# Antibody Fv mutations at the interface with a bacterial YgiT-type zinc finger protein

The target was a bacterial YgiT-type zinc finger protein.

Target sequence: MTCFECGGEIIRKTTSFIMYDTDHKPVLFEDVEAGECTQCGEKYLDGHTVEKIEKILEGGASGSTREIKVPVISLAA

Starting Fv, numbered sequentially along each chain: VH: EVQLVESGGGLVQPGGSLRLSCAASGFTFDEYFMNWVRQAPGKGLEWVGFIRPEIKFDTTEYSTSVKGRFTISRDNSKNTLYLQMNSLRAEDTAVYYCARGLQIPAIRFWGQGTLVTVSS VL: DIQMTQSPSSLSASVGDRVTITCRASSSGIYLHWYQQKPGKAPKLLIYDTSILKSGVPSRFSGSGSGTDYTLTISSLQPEDFATYYCQQYGYSLVTFGQGTKLEIK

A model of the two together, with the target as the first chain:
Amino acid sequence: MTCFECGGEIIRKTTSFIMYDTDHKPVLFEDVEAGECTQCGEKYLDGHTVEKIEKILEGGASGSTREIKVPVISLAA
Amino acid sequence: EVQLVESGGGLVQPGGSLRLSCAASGFTFDEYFMNWVRQAPGKGLEWVGFIRPEIKFDTTEYSTSVKGRFTISRDNSKNTLYLQMNSLRAEDTAVYYCARGLQIPAIRFWGQGTLVTVSS
Amino acid sequence: DIQMTQSPSSLSASVGDRVTITCRASSSGIYLHWYQQKPGKAPKLLIYDTSILKSGVPSRFSGSGSGTDYTLTISSLQPEDFATYYCQQYGYSLVTFGQGTKLEIK
């Protein structure tokens, strides 16, 4: 498989990443099977995975998830 | 609910200019690829171009039929996609759709379209 | 640019028929999707990446193919399936649609 952005090799791996919902709150997605370009890091999701993620970010089955506490460190100054 | 609403279509003379807008709601606009796709009356679909997510610096790609004449931009603070069309020709007459993809170019969400007519 | 050619350009069929629509790309190494469009409506996605049905699409729709040759099959045509069908490729930051196949009631 070849990356459409840079022409690099895409490998299948389990990954995690953060996206933001419609309230701009972060959502961590874990245990995601995806392709990832070894050259540029672009991620390639299956169509069904994209549908699930979009539903969640747009107000799907929220509120039954586990939450973690993350320190917020400002570098302003 | 995801909504995409195009506006700004109308009648314009050859050589003229027109700017289309697409108001987006129900999703985090700056995280998505946004496309313009057009369809001439009675004809097939033609991709016009797309603009990449903000993390990819809003870079654009265009079909050869419009490159140099059309410019895609987005205002992420207003959740609005734009298509600036210059040097319009009769063959640019079409319904113009705004369309969203998370992973380009599988387009799951389409607007209703806005009609552009280029005629004397 | 990559050119996409659909066959046939139009066809007439009856409810219950098996219908096959083909799409040929001018080069290989592409991602291919299928769309359905009814008159006066925006297109809707049917099939991702050759053969993966979008959620909610009836199982009578199927896709197959590789390289430059791809097919969309409707195993038992229903009245709501009369529409125009488009293939769409993506490769190297370019997007191309086939010219469409109009499926009409006989």

All structures and binding changes were computed with a predictive model rather than measured in the laboratory.

## 1. Heavy-chain Arg52→Ile

Arg52→Ile was predicted to weaken binding greatly. In the starting design, which served as the reference, this CDR-H2 arginine formed a salt bridge with target Glu5. Isoleucine is short and uncharged and cannot pair with a carboxylate, which probably mattered, although the variant could not be placed reliably on the target.

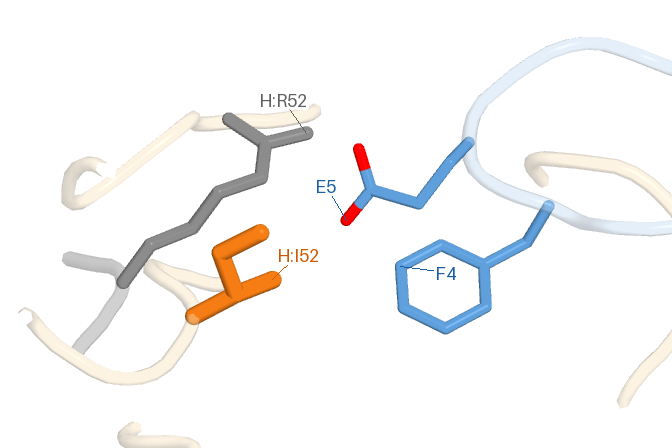
Heavy-chain Arg52→Ile near target Phe4 and Glu5, with the old side chain in gray, the new one in orange and target residues in blue. Each close-up shows one of several predicted models, with close polar atoms joined by dashes; the text goes by what most predictions agree on, which may be fewer bonds.

## 2. Heavy-chain Arg52→Tyr

Arg52→Tyr ranked worse than the reference, and its position on the target was also uncertain. Tyrosine can donate a hydrogen bond but lacks a positive charge, so it was presumably a poor replacement for the arginine opposite target Glu5.

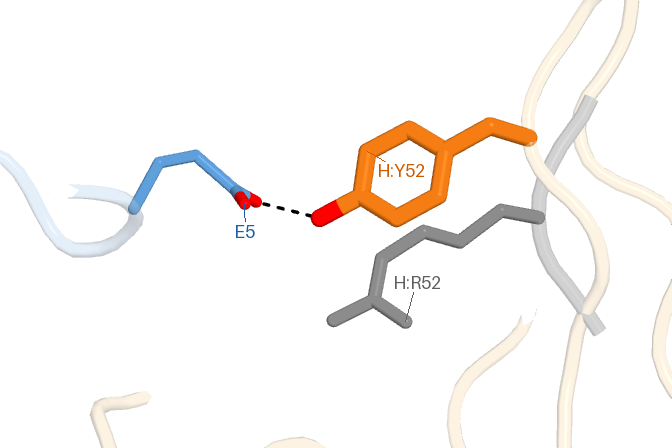
Heavy-chain Arg52→Tyr with target Glu5.

## 3. Heavy-chain Phe33→Tyr

Phe33→Tyr, in CDR-H1, was predicted to strengthen binding and became the new reference. The phenylalanine had only grazed target Glu5, whereas tyrosine lightly touched both Glu5 and Glu42. Heavy-chain Arg108 also gained packing against target Glu54. A hydroxyl may suit these acidic neighbours better than a bare ring edge, though no new hydrogen bond appeared.

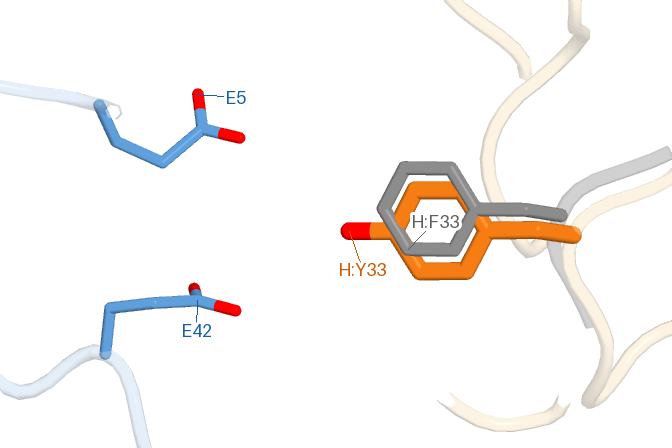
Heavy-chain Phe33→Tyr with target Glu5 and Glu42.

## 4. Light-chain Ile30→Thr + Tyr48→Val + Asp49→Asn

Ile30→Thr + Tyr48→Val + Asp49→Asn ranked far worse and gave no dependable model of the complex. Framework Tyr48 had packed against Gly47 and Glu51 of the target helix and hydrogen-bonded to Glu51, while the other two residues made only marginal contact. Valine lacks both the ring and the hydroxyl, making it a plausible cause, but the mutations were not separated.

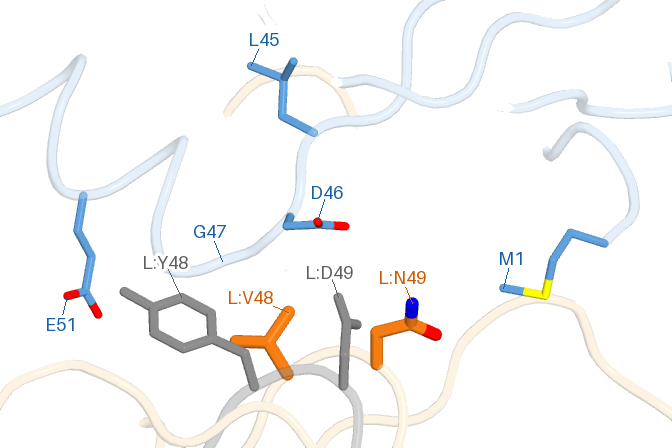
Light-chain Tyr48→Val + Asp49→Asn with target Met1, Leu45, Asp46, Gly47 and Glu51.

## 5. Heavy-chain Ile104→Tyr

Ile104→Tyr, in CDR-H3, was inferior by the score. Isoleucine had made no consistent target contact, whereas tyrosine packed against target Tyr44 and Leu45 and hydrogen-bonded to the Leu45 backbone. Light-chain Tyr48 also gained a hydrogen bond to the backbone of target Gly47. These added contacts did not explain the decline.

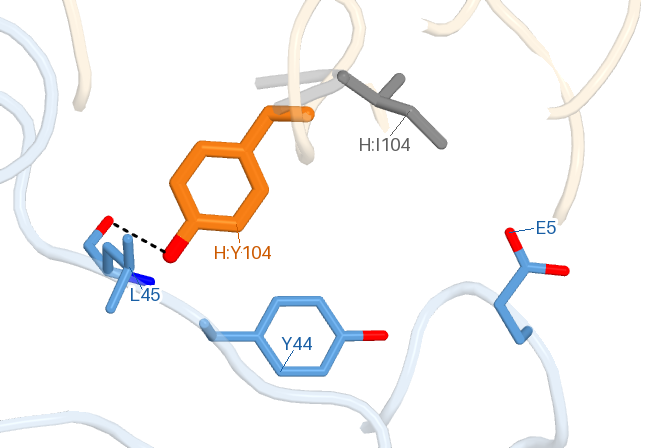
Heavy-chain Ile104→Tyr with target Glu5, Tyr44 and Leu45.

## 6. Light-chain Tyr92→Asp

Tyr92→Asp was predicted to diminish binding. The CDR-L3 tyrosine had brushed target Phe4, and aspartate kept no stable contact, although light-chain Ser93 gained a hydrogen bond to the Phe4 backbone. A small, charged side chain may be less suited than a ring to this aromatic neighbour.

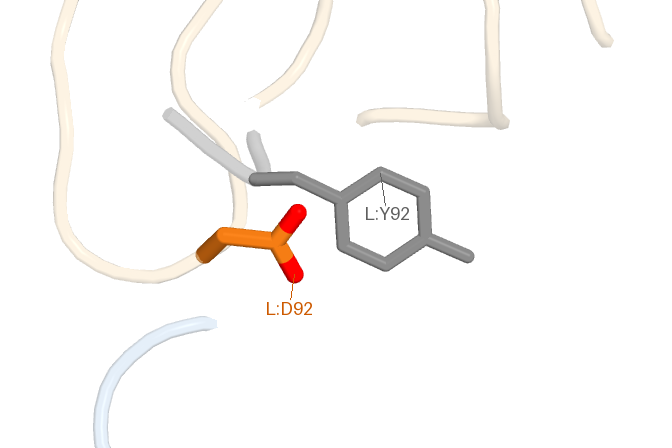
Light-chain Tyr92→Asp, with no target residue close enough to be drawn.

## 7. Heavy-chain Arg52→Tyr + Arg100→Thr + Arg108→Lys

Arg52→Tyr + Arg100→Thr + Arg108→Lys was predicted to weaken binding sharply, and the variant's placement was unreliable. All three arginines had formed salt bridges: Arg52 with target Glu5, and in CDR-H3, Arg100 with Glu54 and Glu58 and Arg108 with Glu54. Removing two positive charges from these acidic sites probably contributed. Arg52→Tyr had already been unfavorable alone, but the share of each mutation remained unknown.

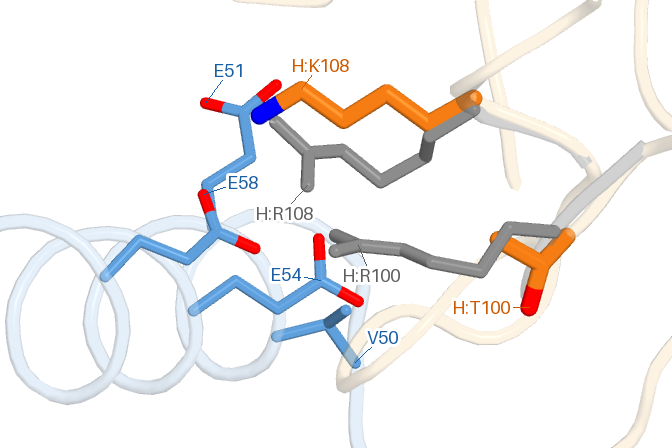
Heavy-chain Arg100→Thr + Arg108→Lys, laid onto the earlier design's pose, with target Val50, Glu51, Glu54 and Glu58.

## 8. Heavy-chain Glu31→Gln + Leu102→Phe + light-chain Tyr31→Trp

Heavy-chain Glu31→Gln + Leu102→Phe + light-chain Tyr31→Trp was predicted to boost binding greatly, and all three mutations joined Phe33→Tyr in the reference.

In CDR-H1, glutamine shed a negative charge while keeping the packing against target Met19 and Tyr20 and the hydrogen bond to the Tyr20 backbone. In CDR-H3, Leu102 had packed against target Met19, Val50 and Glu54. Phenylalanine kept the first two and exchanged Glu54 for Leu45 and Ile53, a more hydrophobic set of partners. In CDR-L1, tyrosine had packed only against target Met1, whereas tryptophan also reached Ile10 and Tyr44.

Light-chain Gly29 gained a backbone hydrogen bond with target Thr2, while heavy-chain Val2 and Arg108 lost packing against target Glu58 and Glu54, respectively. The larger rings plausibly buried more nonpolar surface, but no single mutation could be credited.

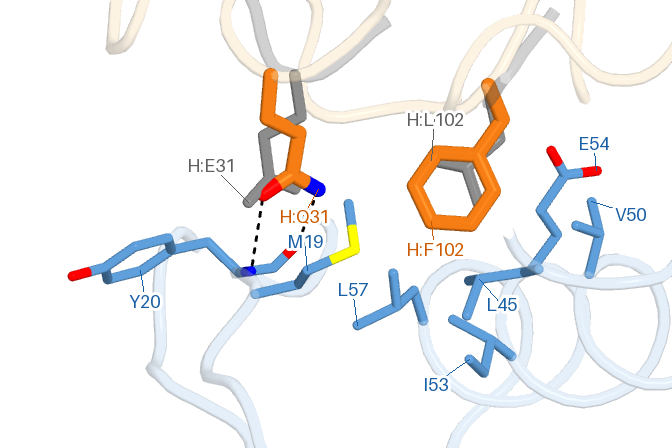
Heavy-chain Glu31→Gln + Leu102→Phe with target Met19, Tyr20, Leu45, Val50, Ile53, Glu54 and Leu57.

## 9. Heavy-chain Arg108→Lys

Arg108→Lys ranked worse than the updated reference. Lysine preserved the salt bridge with target Glu54 but not the packing against Glu51, and the backbone of light-chain Leu53 lost its hydrogen bond to target His48. Charge alone therefore seemed insufficient, and arginine's broad guanidinium group may fit the helix surface better.

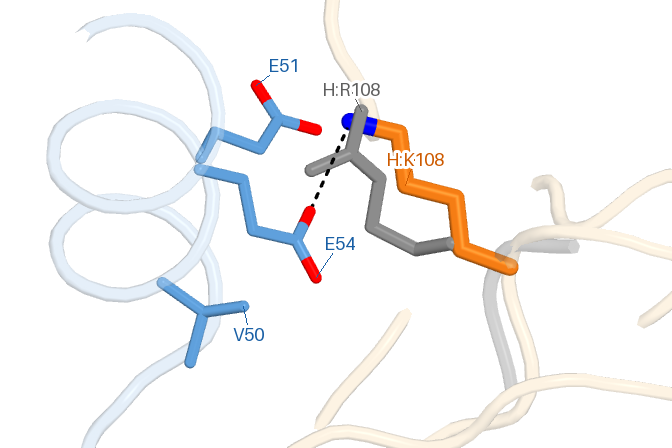
Heavy-chain Arg108→Lys with target Val50, Glu51 and Glu54.

## 10. Light-chain Tyr48→Arg

Predicted binding weakened with Tyr48→Arg. Tyrosine had packed against target Gly47 and Glu51 and hydrogen-bonded to Glu51. Arginine packed against Gly47 and Val50 and formed salt bridges with Glu51 and Glu54.

The heavy-chain contacts shifted as well. Arg108 replaced Arg100 as the partner of target Glu58, Phe27 lost its packing there, and Thr28 lost a hydrogen bond to the target Tyr20 backbone while gaining one to His24. The new salt bridges may not have compensated for this rearrangement and the loss of the ring.

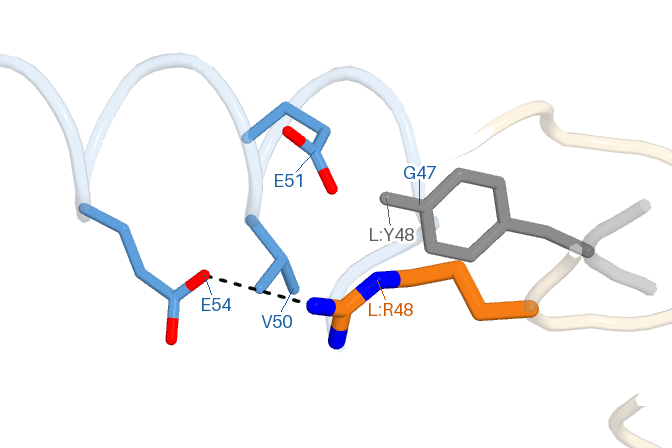
Light-chain Tyr48→Arg with target Gly47, Val50, Glu51 and Glu54.

## 11. Light-chain Ile30→Val

Ile30→Val left predicted binding essentially unchanged and was not retained. Both side chains only grazed target Met1 from CDR-L1, although heavy-chain Phe102 gained packing against target Glu54. Removing one carbon at so peripheral a site apparently mattered little.

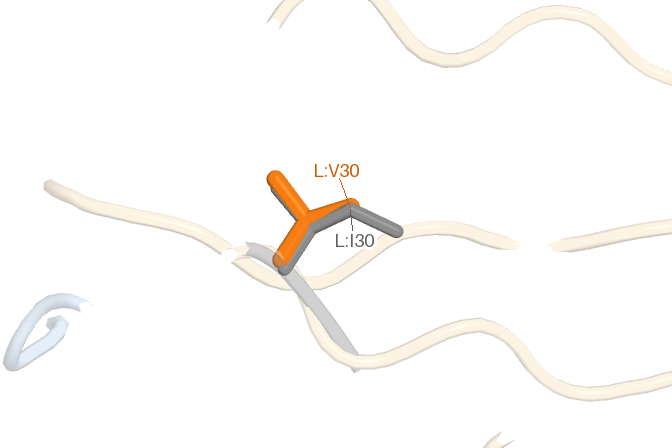
Light-chain Ile30→Val, with no target residue near enough to be shown.

## 12. Heavy-chain Arg100→Ala + light-chain Ile30→Leu + Ser93→Asp

Heavy-chain Arg100→Ala + light-chain Ile30→Leu + Ser93→Asp was far inferior by the score. Alanine lost the salt bridges with target Glu54 and Glu58, while leucine remained as peripheral as isoleucine. In CDR-L3, Asp93 kept the backbone hydrogen bond with target Phe4 but brought a negative charge close to Glu5. Heavy-chain Thr28 also lost its hydrogen bonds to the backbone of target Tyr20 and Asp21. Lost attraction and added repulsion were both plausible causes and could not be separated.

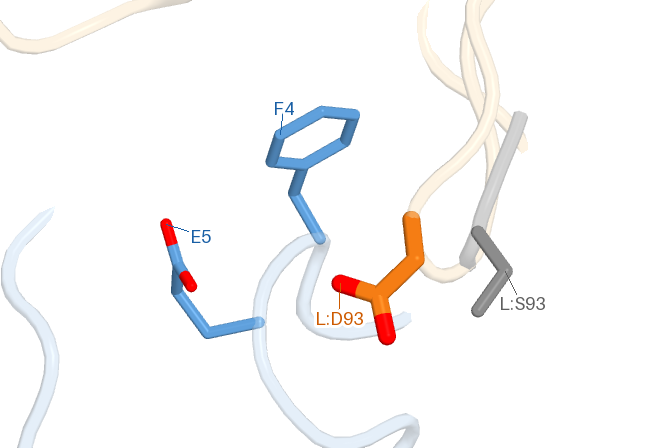
Light-chain Ser93→Asp with target Phe4 and Glu5.

## 13. Heavy-chain Arg52→Glu

Arg52→Glu was predicted to diminish binding. It replaced the salt bridge to target Glu5 with two neighbouring negative charges. Nearby, heavy-chain Phe50 lost its packing against target Phe4, and light-chain Gly29 lost its hydrogen bond with target Thr2. As with isoleucine and tyrosine, the result suggested that this site favored a positive charge.

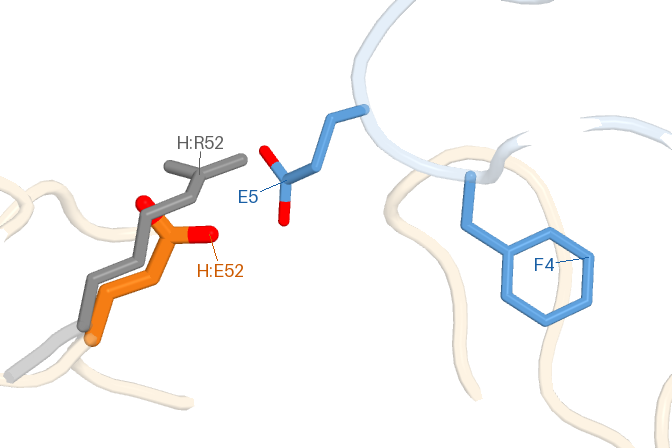
Heavy-chain Arg52→Glu with target Phe4 and Glu5.

## 14. Heavy-chain Arg108→Glu + light-chain Gly91→Tyr + Tyr92→Asn

Heavy-chain Arg108→Glu + light-chain Gly91→Tyr + Tyr92→Asn ranked far below the reference. Glu108 faced target Glu54 with a like charge where there had been a salt bridge. Tyr92, which in this reference packed against target Glu5, Cys6 and Gly7, gave way to an asparagine that merely brushed Phe4. Tyr91 made no more contact than glycine had. Repulsion and lost packing may both have contributed, consistent with the earlier single mutations at positions 108 and 92.

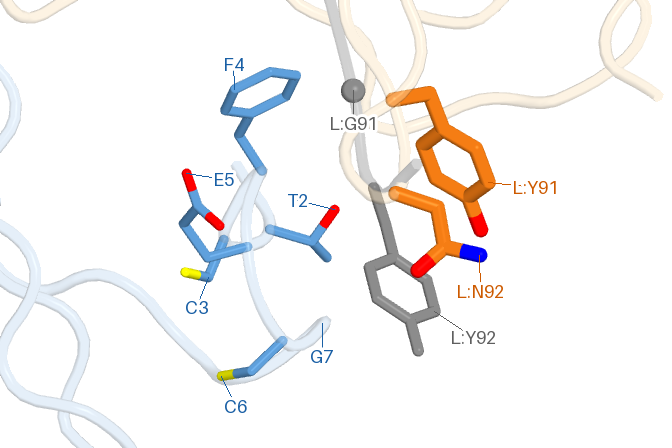
Light-chain Gly91→Tyr + Tyr92→Asn with the target segment from Thr2 to Gly7.

## 15. Light-chain Asp49→Leu

Asp49→Leu, in CDR-L2, was inferior by the score. Aspartate had only grazed target Met1, whereas leucine packed against Asp46, a charged and probably poor partner for it. Light-chain Tyr92 lost its packing against target Glu5, and light-chain Trp31 replaced Gly29 in hydrogen bonding to the target Thr2 backbone. These mixed changes gave no clear explanation.

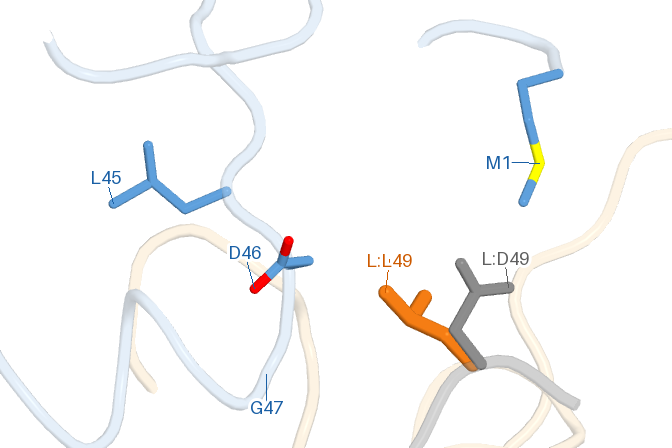
Light-chain Asp49→Leu with target Met1, Leu45, Asp46 and Gly47.

## 16. Light-chain Ser55→Asn

Ser55→Asn ranked about level with the reference and was not kept. Like the CDR-L2 serine, asparagine hydrogen-bonded to target Glu51 through both backbone and side chain, and it added some packing there. Either small polar residue seemed adequate.

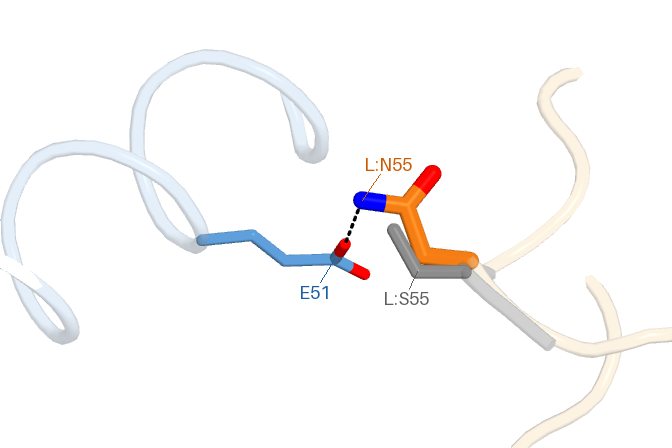
Light-chain Ser55→Asn with target Glu51.

## 17. Heavy-chain Gln31→Trp + Arg52→Tyr + light-chain Tyr48→Arg

Heavy-chain Gln31→Trp + Arg52→Tyr + light-chain Tyr48→Arg was predicted to weaken binding substantially, and no trustworthy pose emerged. The replaced residues had engaged three separate target sites: Gln31 at Met19 and Tyr20, Arg52 at Glu5, and Tyr48 at Gly47 and Glu51. The latter two mutations had each ranked worse alone, so the decline could not be assigned to tryptophan.

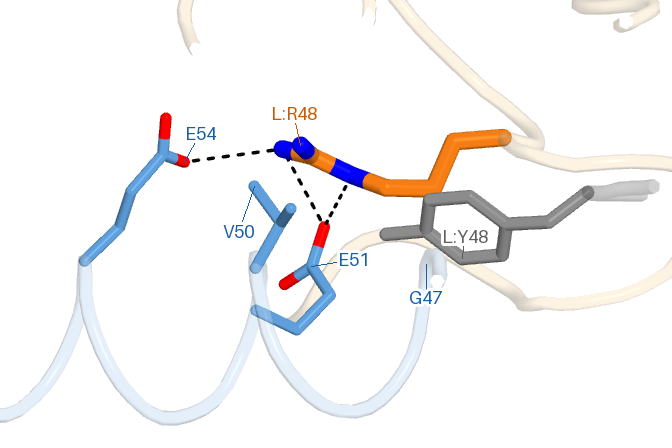
Light-chain Tyr48→Arg with target Gly47, Val50, Glu51 and Glu54.

## The final design and the target's preferences

The best design came from trial 8 and carried heavy-chain Glu31→Gln + Phe33→Tyr + Leu102→Phe and light-chain Tyr31→Trp. It ranked far better than the starting design, and its interface was predicted with moderate confidence.

Final sequence: VH: EVQLVESGGGLVQPGGSLRLSCAASGFTFDQYYMNWVRQAPGKGLEWVGFIRPEIKFDTTEYSTSVKGRFTISRDNSKNTLYLQMNSLRAEDTAVYYCARGFQIPAIRFWGQGTLVTVSS VL: DIQMTQSPSSLSASVGDRVTITCRASSSGIWLHWYQQKPGKAPKLLIYDTSILKSGVPSRFSGSGSGTDYTLTISSLQPEDFATYYCQQYGYSLVTFGQGTKLEIK

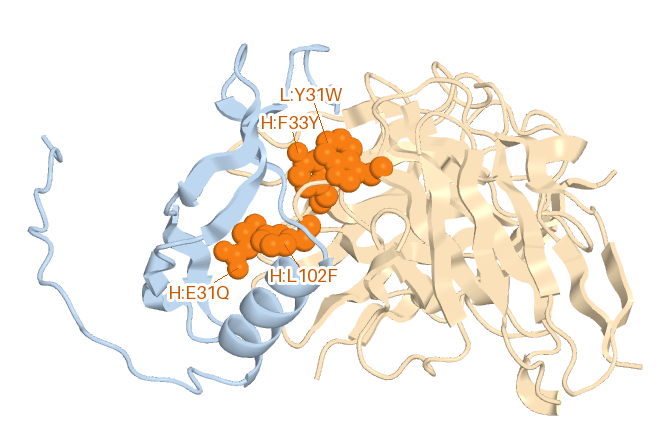
The final complex, with the target in pale blue, the binder in pale orange and the side chains that differ from the start as orange spheres.

The predictions favored positive charges opposite the target's glutamates: heavy-chain Arg52 at Glu5, and Arg100 and Arg108 at Glu54 and Glu58. The evidence was clearest at positions 52 and 108, since Arg100 was only changed in combinations. They also favored tyrosine at heavy-chain 33, beside target Glu5 and Glu42, and at light-chain 48 and 92, against the helix and the N-terminal loop.

Large aromatic residues appeared to suit the two hydrophobic patches, with heavy-chain Phe102 on target Met19, Leu45, Val50 and Ile53, and light-chain Trp31 on Met1, Ile10 and Tyr44. Both were tested only together with heavy-chain Gln31, which retained a hydrogen bond to the target Tyr20 backbone. Light-chain positions 30 and 55 tolerated conservative changes.

The predictions disfavored acidic residues near target Glu5 or Glu54, lysine at heavy-chain 108 and leucine at light-chain 49. Extra contacts were not sufficient in themselves, as tyrosine at heavy-chain 104 and arginine at light-chain 48 both added interactions and still ranked worse.